Q: What are the two sequences, target first?

A: The target is an HMA domain-containing protein from the Terrabacteria group, and the sequence may be one domain of it: MMKKMIIQLGTLTCPSCMQKIENAVSQQKGVENVKVLFNASKVKADFQAEQTSPEVLQKVIEDLGYEVETVKVKELS
The starting binder is an antibody Fv, a heavy and a light variable domain: VH: EVQLQQSGAELVKPGASVKLSCTASGFDVTTVRMHWVKQRPEQGLEWIGRIQALFGSVKYDPKFQGKATITADTSSNAAYLQLSSLTSEDTAVYFCARGFSKLGYWGQGTLVTVSS VL: DIVLTQSPASLAVSLGQRATISCRASESLLSSGVNLLHWYQQKPGQPPKLLIYRASNLQSGIPTRFSGSGSRTDFTLTINPVEADDVATYYCQQSDRLPWAFGGGTKLEIK

Predicted starting complex, target first:
């Protein structure tokens, strides 16, 4: 089942942070359509709930040293 | 603006239970981690546990396992702390706080006094 | 479980001088290049207020006379210059591992 994760981060200050986050999140099993919105400091990703979880994806971002502020999950229609 | 409003002071008898509330405004309680912290009179701070309601995930300090129950309710936009089998050691101010790796937002605290 | 040891337990400093508060962790708090150690100020009757996060980052709205330094197991909060409004108890806190832990606190007074 495909779902969308939306994570608000603390303000990103370096453009290379986008690529680091995008690469790490995209490498997770069952993850597609990763977008890092620099000016909004948001990460969006689609994921297969059977292959990964938003908890795992949140931890990937936290382990890179980025501050998470809020996390949402939406059903894809 | 983000605010955490806690329920009022409680005076309870030993052996009873109490349920404290922490109502969020300015954000949805399901989008964050909510924490509870204990402070006995003239003492330091003790982390009790936290909930990430989106995941149904609750974690406790083992010292509070069986004493504390943390829940959240999306309809009331609140987190709750239930304390059971109260003793004088439970007399404290209880704070709720919001944060993932740091606690940037705090409620005002709720005093629980356990007295025979 | 990680133990945080603060020193000193209390400190009296003249207005305008430097105050230095130490926090030592029983295990390294460095995780993926980030030190998961935070500093809070608490005044009587109030909740703690976040001052410094991840060892050295100043929280929004906190005066620049507060600063943090250190890495791994040894961390320092510095207040320079000390003002009357700084009379409070200061706590360090680690968020590297569960259960989270606070230091025992350092009470700052003006002499």
């Amino acid at each position: 089942m495909m779902k969308k994760m939306i994570i608000q981060l603390g303000t990103l200050t370096c453009p290379s942070c986008m690529q680091k986050i995008e690469n790490a999140v995209s490498q997770q099993k069952g993850v597609e359509n990763v977008k890092v919105l620099f000016n909004a400091s948001k990460v969006k990703a689609d994921f297969q709930a059977e292959q990964t979880s938003p908890e795992v994806l949140q931890k990937v971002i936290e382990d890179l040293g980025y501050e998470v502020e809020t996390v949402k999950v939406k059903e894809l229609s | 603006e983000v605010q955490l409003q806690q329920s009022g002071a409680e005076l309870v008898k030993p052996g009873a239970s109490v349920k404290l509330s922490c109502t969020a405004s300015g954000f949805d309680v399901t989008t964050v981690r909510m924490h509870w912290v204990k402070q006995r009179p003239e003492q330091g701070l003790e982390w009790i546990g936290r909930i990430q309601a989106l995941f149904g995930s609750v974690k406790y300090d083992p010292k509070f396992q069986g004493k504390a129950t943390i829940t959240a309710d999306t309809s009331s936009n609140a987190a709750y702390l239930q304390l059971s089998s109260l003793t004088s050691e439970d007399t404290a101010v209880y704070f709720c706080a919001r944060g993932f790796s740091k606690l940037g937002y705090w409620g005002q605290g709720t005093l629980v006094t356990v007295s025979s | 479980d990680i133990v945080l040891t603060q020193s000193p337990a209390s400190l009296a400093v003249s207005l305008g001088q430097r105050a230095t508060i130490s926090c030592r962790a029983s295990e390294s708090l460095l995780s993926s290049g980030v030190n998961l150690l935070h500093w809070y100020q608490q005044k009587p009757g109030q909740p703690p207020k976040l001052l410094i996060y991840r060892a050295s980052n100043l929280q929004s709205g906190i005066p620049t006379r507060f600063s943090g330094s250190g890495s791994r197991t040894d961390f320092t909060l510095t207040i320079n210059p000390v003002e009357a409004d700084d009379v409070a108890t200061y706590y360090c806190q680690q968020s590297d591992r569960l259960p989270w832990a606070f230091g025992g606190g350092t009470k700052l007074e003006i002499k």
Binder residues carry the prefix H: or L: and are numbered sequentially along each chain; residues without a prefix belong to the target.

Q: Where on the target does the binder sit, and how are the effects known?

A: The site combines a helix (P54, E55, Q58, E62, D63, L64), a strand (E69, T70, V71, K72, V73) and the loop residues G65, E67 and V68. It is rich in acids, with a greasy stretch along the strand. Both the structures and the effects on binding discussed here are computed, judged at the predicted interface, and not measured; whether any of these designs really binds is unknown.

Q: Trial 1 is H:F55L, in CDR-H2. Is the binder a worse one after this change than the parent, here the starting design?

A: Yes, it is predicted to bind far worse, so the parent stays. In the parent, F55 packs against P54 and E55 on the helix. L55 is not placed with confidence, so its contacts can't be read. Leucine is also nonpolar but has no aromatic ring, and the likely inference is that this spot needs the ring.

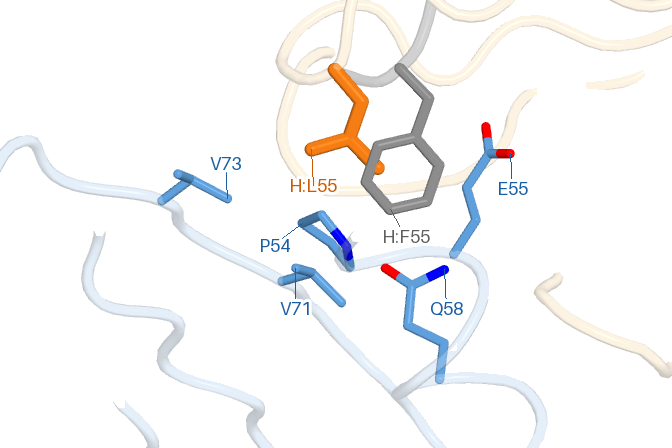
H:F55L in close-up, old side chain gray, new one orange, and target residues P54, E55, Q58, V71 and V73 blue. These views use one predicted model apiece and draw its polar contacts as dashes; the description keeps to bonds found in a majority of the models.

Q: Trial 2 is H:T31Y + H:V32L, neighbours in CDR-H1. Say whether the pair raises binding.

A: It doesn't; it lowers predicted binding by a large margin, and the parent stays. T31 packs against T70 and its backbone hydrogen-bonds with the backbone of V71, while V32 only grazes E69 and T70. Neither new side chain has a reliable position. Tyrosine is much larger than threonine, so crowding is a possible reason, but the pair can't be split.

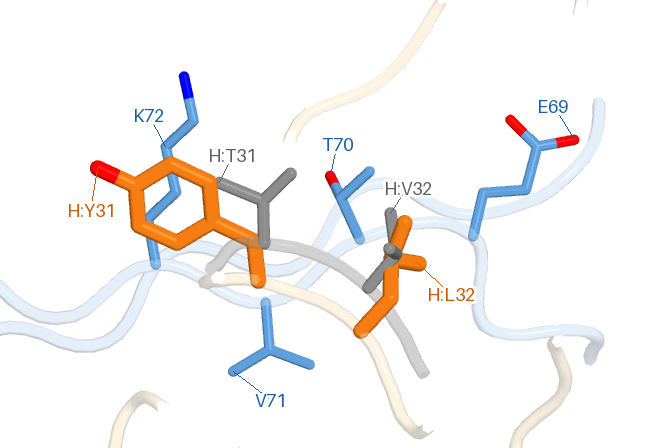
H:T31Y + H:V32L in close-up, with target residues E69, T70, V71 and K72.

Q: Trial 3 is H:T30D, at the edge of CDR-H1. Is this variant a weaker or stronger partner for the target?

A: Stronger, by prediction, and D30 is carried forward in the new parent. The contacts don't say why: residue 30 makes only a marginal touch on V71, as threonine and as aspartate alike.

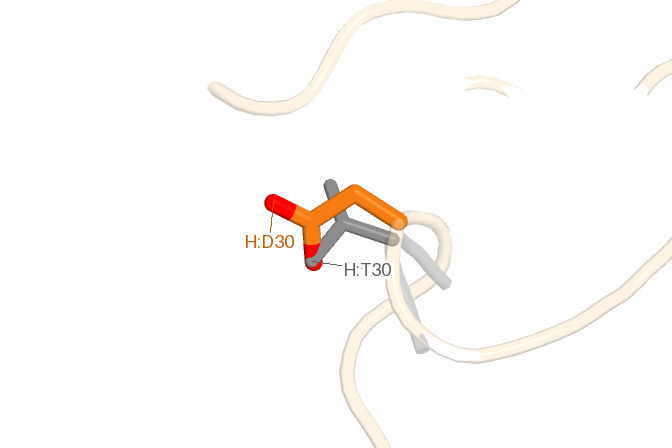
H:T30D in close-up, with no target residue near enough to be drawn.

Q: Trial 4 is L:S31K, in CDR-L1. Label it as gain, loss or neutral with respect to binding.

A: Gain, as predicted, and K31 joins D30 in the parent. S31 has no steady contact with the target; K31 comes just within reach of D63. A positive charge near an acid is favorable, which may be the reason, though the contact is slight.

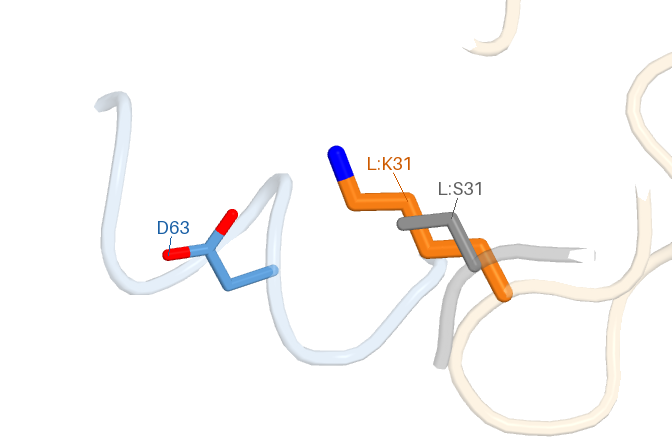
L:S31K in close-up, with target residue D63.

Q: Trial 5 is H:T31E + H:F55Y, one change in CDR-H1 and one in CDR-H2. Is the result a worse binder than the parent?

A: Yes, it is expected to bind worse, and neither change is kept. Yet little is lost on paper. E31 keeps the backbone bond with V71 and the packing on K72, and adds a salt bridge to K72. Y55 still packs against P54, E55 and Q58, and adds hydrogen bonds to Q58 and to the backbone of P54. The contacts don't explain the drop, and the pair doesn't show which change is responsible.

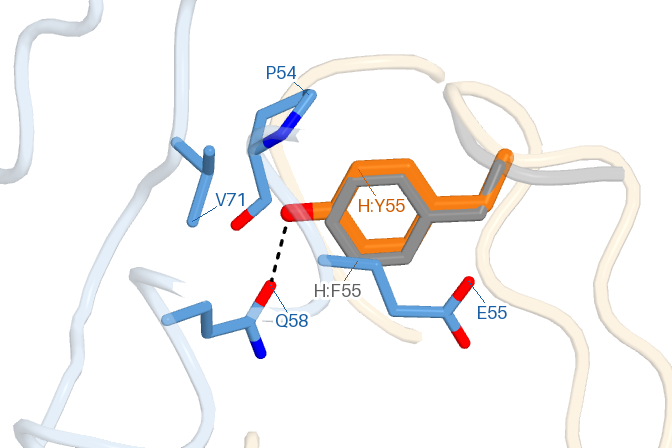
H:F55Y, one of the two changes, in close-up with target residues P54, E55, Q58 and V71.

Q: Trial 6 is H:F100Y, in CDR-H3. Say whether it raises binding.

A: It doesn't; predicted binding falls a long way, and F100 stays. F100 packs against Q58, V68, E69, T70 and V71. Y100 keeps all of these except T70. The two side chains differ by a single hydroxyl, so the inference is that a polar group is poorly tolerated here.

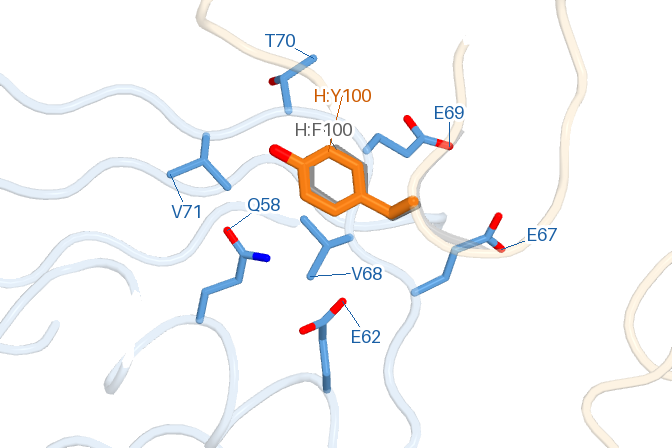
H:F100Y in close-up, with target residues Q58, E62, E67, V68, E69, T70 and V71.

Q: Trial 7 is H:T31V + H:R33Y, both in CDR-H1. Is this variant a weaker or stronger partner?

A: Weaker, and by a wide margin in the prediction; the parent is unchanged. T31 holds the backbone of V71 through its own backbone and packs on K72, while R33 forms a salt bridge with E62. Neither replacement is confidently placed. Tyrosine can't supply arginine's positive charge to E62, a plausible reason, but two changes are made at once.

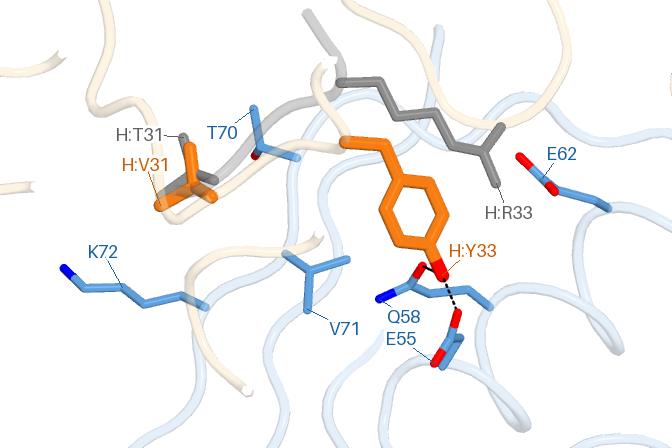
H:T31V + H:R33Y in close-up, with target residues E55, Q58, E62, T70, V71 and K72.

Q: Trial 8 is L:Y53R + L:D96H, the first in the framework beside CDR-L2, the second in CDR-L3. Gain, loss or neutral?

A: Gain, according to the prediction, and both changes enter the parent. Y53 has no steady target contact, whereas R53 packs against E67 and forms a salt bridge with it. Residue 96 has no steady contact before or after. Nearby, H:K102 gains a salt bridge to E69 but stops packing on E67, and L:R54 now packs on E67. The new positive charge facing E67 is a reasonable explanation, though H96 is never tested apart from it.

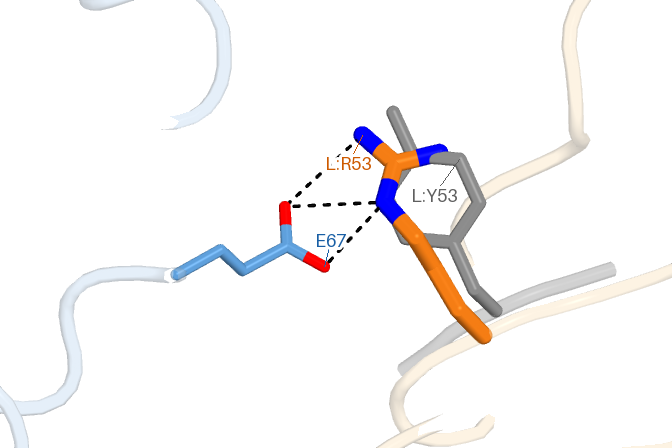
L:Y53R, one of the two changes, in close-up with target residue E67.

Q: Trial 9 is H:K102V + L:S32K, in CDR-H3 and CDR-L1. Is the binder worse than the parent after these changes?

A: Yes, it is predicted to bind worse, and the parent keeps K102 and S32. K102 forms salt bridges with E67 and E69; V102 has no steady target contact. S32 hydrogen-bonds to the backbone of D63; K32 merely brushes that residue. T31 regains packing on T70, which evidently isn't enough. Valine has no charge to offer the two acids, a likely part of the loss, but the share of each change is unknown.

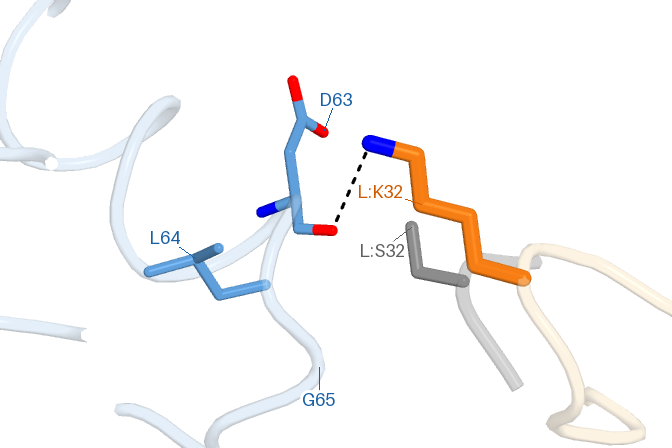
L:S32K, one of the two changes, in close-up with target residues D63, L64 and G65.

Q: Trial 10 is H:T31K + H:R33S, again in CDR-H1. Say whether the pair raises binding.

A: It doesn't; it lowers predicted binding sharply, and the parent stands. K31 keeps the backbone bond with V71 and packs on K72. S33 has no steady contact, so the salt bridge with E62 is gone. Elsewhere, H:R50 and H:R98 pick up salt bridges with E55 and E69, and K102 packs on E67, but Q52 loses its hydrogen bond to Q58, L54 its packing on V73, and F55 its packing on Q58. Losing the charge opposite E62 is a likely cause, with K31's part unresolved.

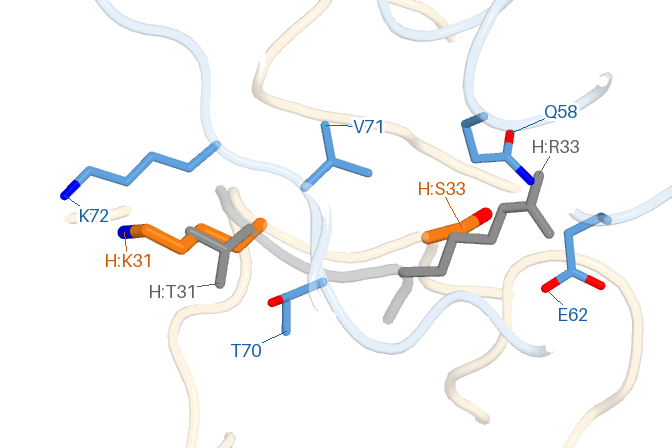
H:T31K + H:R33S in close-up, with target residues Q58, E62, T70, V71 and K72.

Q: Trial 11 is H:R33Y on its own. Is it a weaker or stronger partner?

A: Weaker, and much so in the prediction; R33 stays. The salt bridge with E62 gives way to a hydrogen bond from Y33 to E55, while Q52 loses its hydrogen bond to Q58 and F55 its packing there. With no other change involved, this loss belongs to position 33. The inference is that a neutral side chain can't replace the positive charge facing E62.

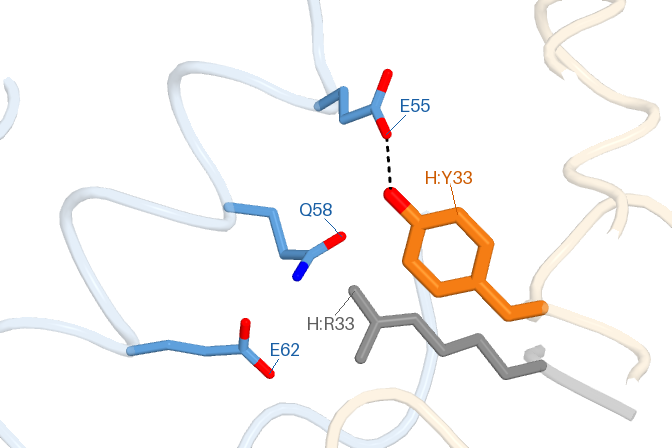
H:R33Y in close-up, with target residues E55, Q58 and E62.

Q: Trial 12 is H:S57K, in CDR-H2. Gain, loss or neutral?

A: Neutral, by prediction, and S57 is retained. S57 makes only slight contact with E55, while K57 packs against it and forms a salt bridge. The contacts alone would suggest a benefit, and they don't explain why none appears.

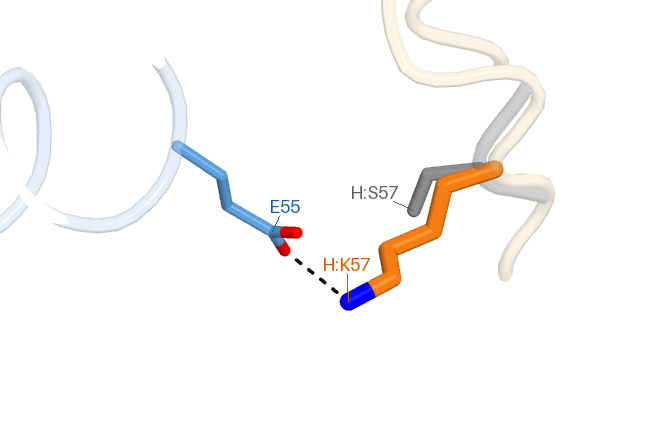
H:S57K in close-up, with target residue E55.

Q: Trial 13 is H:D30S, at the position changed in trial 3. Is the binder worse than the parent with serine there?

A: No, it is predicted to bind about the same, and the parent keeps D30. Serine and aspartate both make the same marginal touch on V71. So the aspartate's charge doesn't seem essential, and the gain in trial 3 remains unexplained.

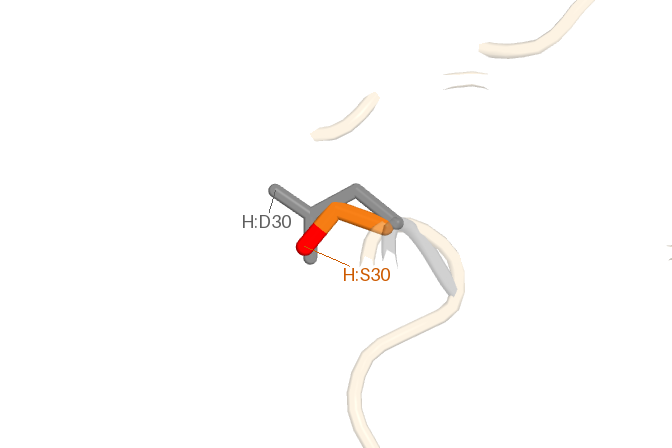
H:D30S in close-up, with no target residue near enough to be drawn.

Q: Trial 14 is H:F100Y once more, now in a parent that also has L:R53 and L:H96. Say whether it raises binding.

A: It doesn't; the predicted drop is again large, and F100 stays. Y100 again lacks the packing on T70 and keeps that on Q58, V68, E69 and V71. This time K102 also loses its salt bridge with E67. The same inference holds: the added hydroxyl suits this spot badly.

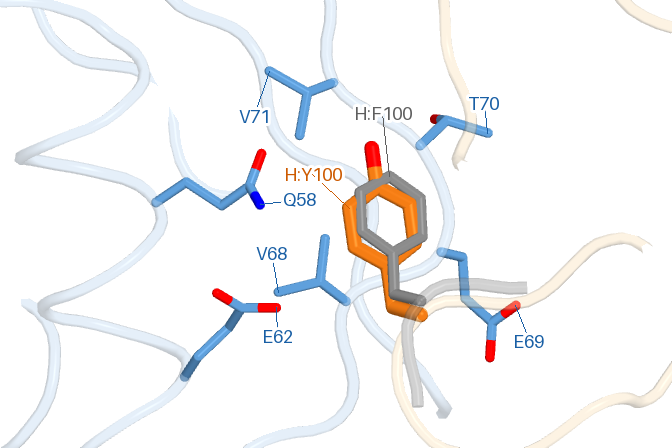
H:F100Y in the later parent, in close-up with target residues Q58, E62, V68, E69, T70 and V71.

Q: Trial 15 is L:S32D + L:R54Y, in CDR-L1 and CDR-L2. Is this variant a weaker or stronger partner?

A: Weaker, with a large predicted loss, so neither change is kept. S32 gives up its hydrogen bond to the backbone of D63, and D32 only skims that residue. R54 hydrogen-bonds to the backbone of G65, and both packs on and forms a salt bridge with E67; Y54 keeps only the packing. Losing a positive charge beside E67 probably matters, but the two changes aren't separated.

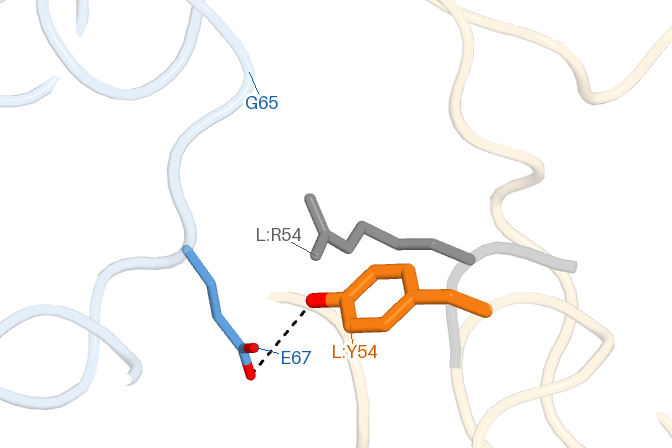
L:R54Y, one of the two changes, in close-up with target residues G65 and E67.

Q: Which design is the overall best, and how does it compare with the start?

A: It is the parent left standing after trial 15: the start plus H:T30D, L:S31K, L:Y53R and L:D96H. It is predicted to bind far better than the start, through a confidently modelled interface. Its sequence is: VH: EVQLQQSGAELVKPGASVKLSCTASGFDVDTVRMHWVKQRPEQGLEWIGRIQALFGSVKYDPKFQGKATITADTSSNAAYLQLSSLTSEDTAVYFCARGFSKLGYWGQGTLVTVSS VL: DIVLTQSPASLAVSLGQRATISCRASESLLKSGVNLLHWYQQKPGQPPKLLIRRASNLQSGIPTRFSGSGSRTDFTLTINPVEADDVATYYCQQSHRLPWAFGGGTKLEIK

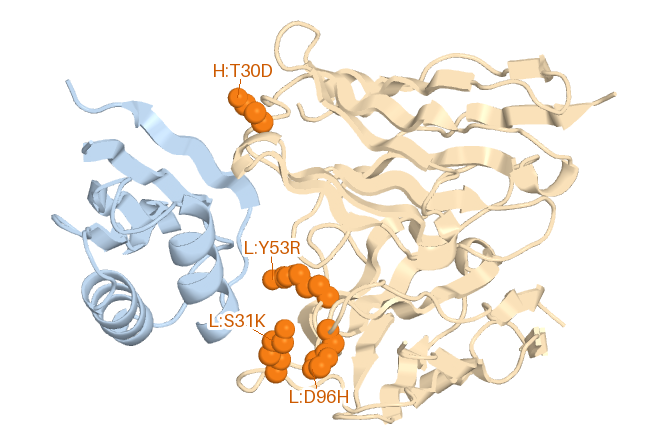
The whole final complex, target pale blue and binder pale orange, with the side chains that differ from the start as orange spheres.

Q: What does this target want from a binder?

A: The predictions favor two things: nonpolar aromatic rings in the heavy chain's core contacts, and positive charge facing the acids.

H:F100, against Q58 and the strand, is best left as phenylalanine, since tyrosine alone loses heavily in two parents. H:F55, against P54, E55 and Q58, also favors phenylalanine: leucine alone fails badly, while tyrosine is tried only beside H:T31E. H:R33 should keep its positive charge opposite E62, as tyrosine alone costs a great deal.

Around E67 and E69, positive side chains at H:K102, L:R53 and L:R54 look valuable, though each is tested only in a pair. L:K31, near D63, helps on its own. L:S32 is best kept small and polar, bonded to the backbone of D63; lysine and aspartate both lose that bond, again in pairs. H:T31 is best left alone, because every pair that changes it loses, though none isolates it.

H:30 and H:57 are more forgiving. Aspartate and serine do equally well at H:30, and a new salt bridge at H:57 brings no predicted gain. So the things to avoid are a hydroxyl added at H:F100, the loss of positive charge facing E62, and the assumption that any extra contact must help.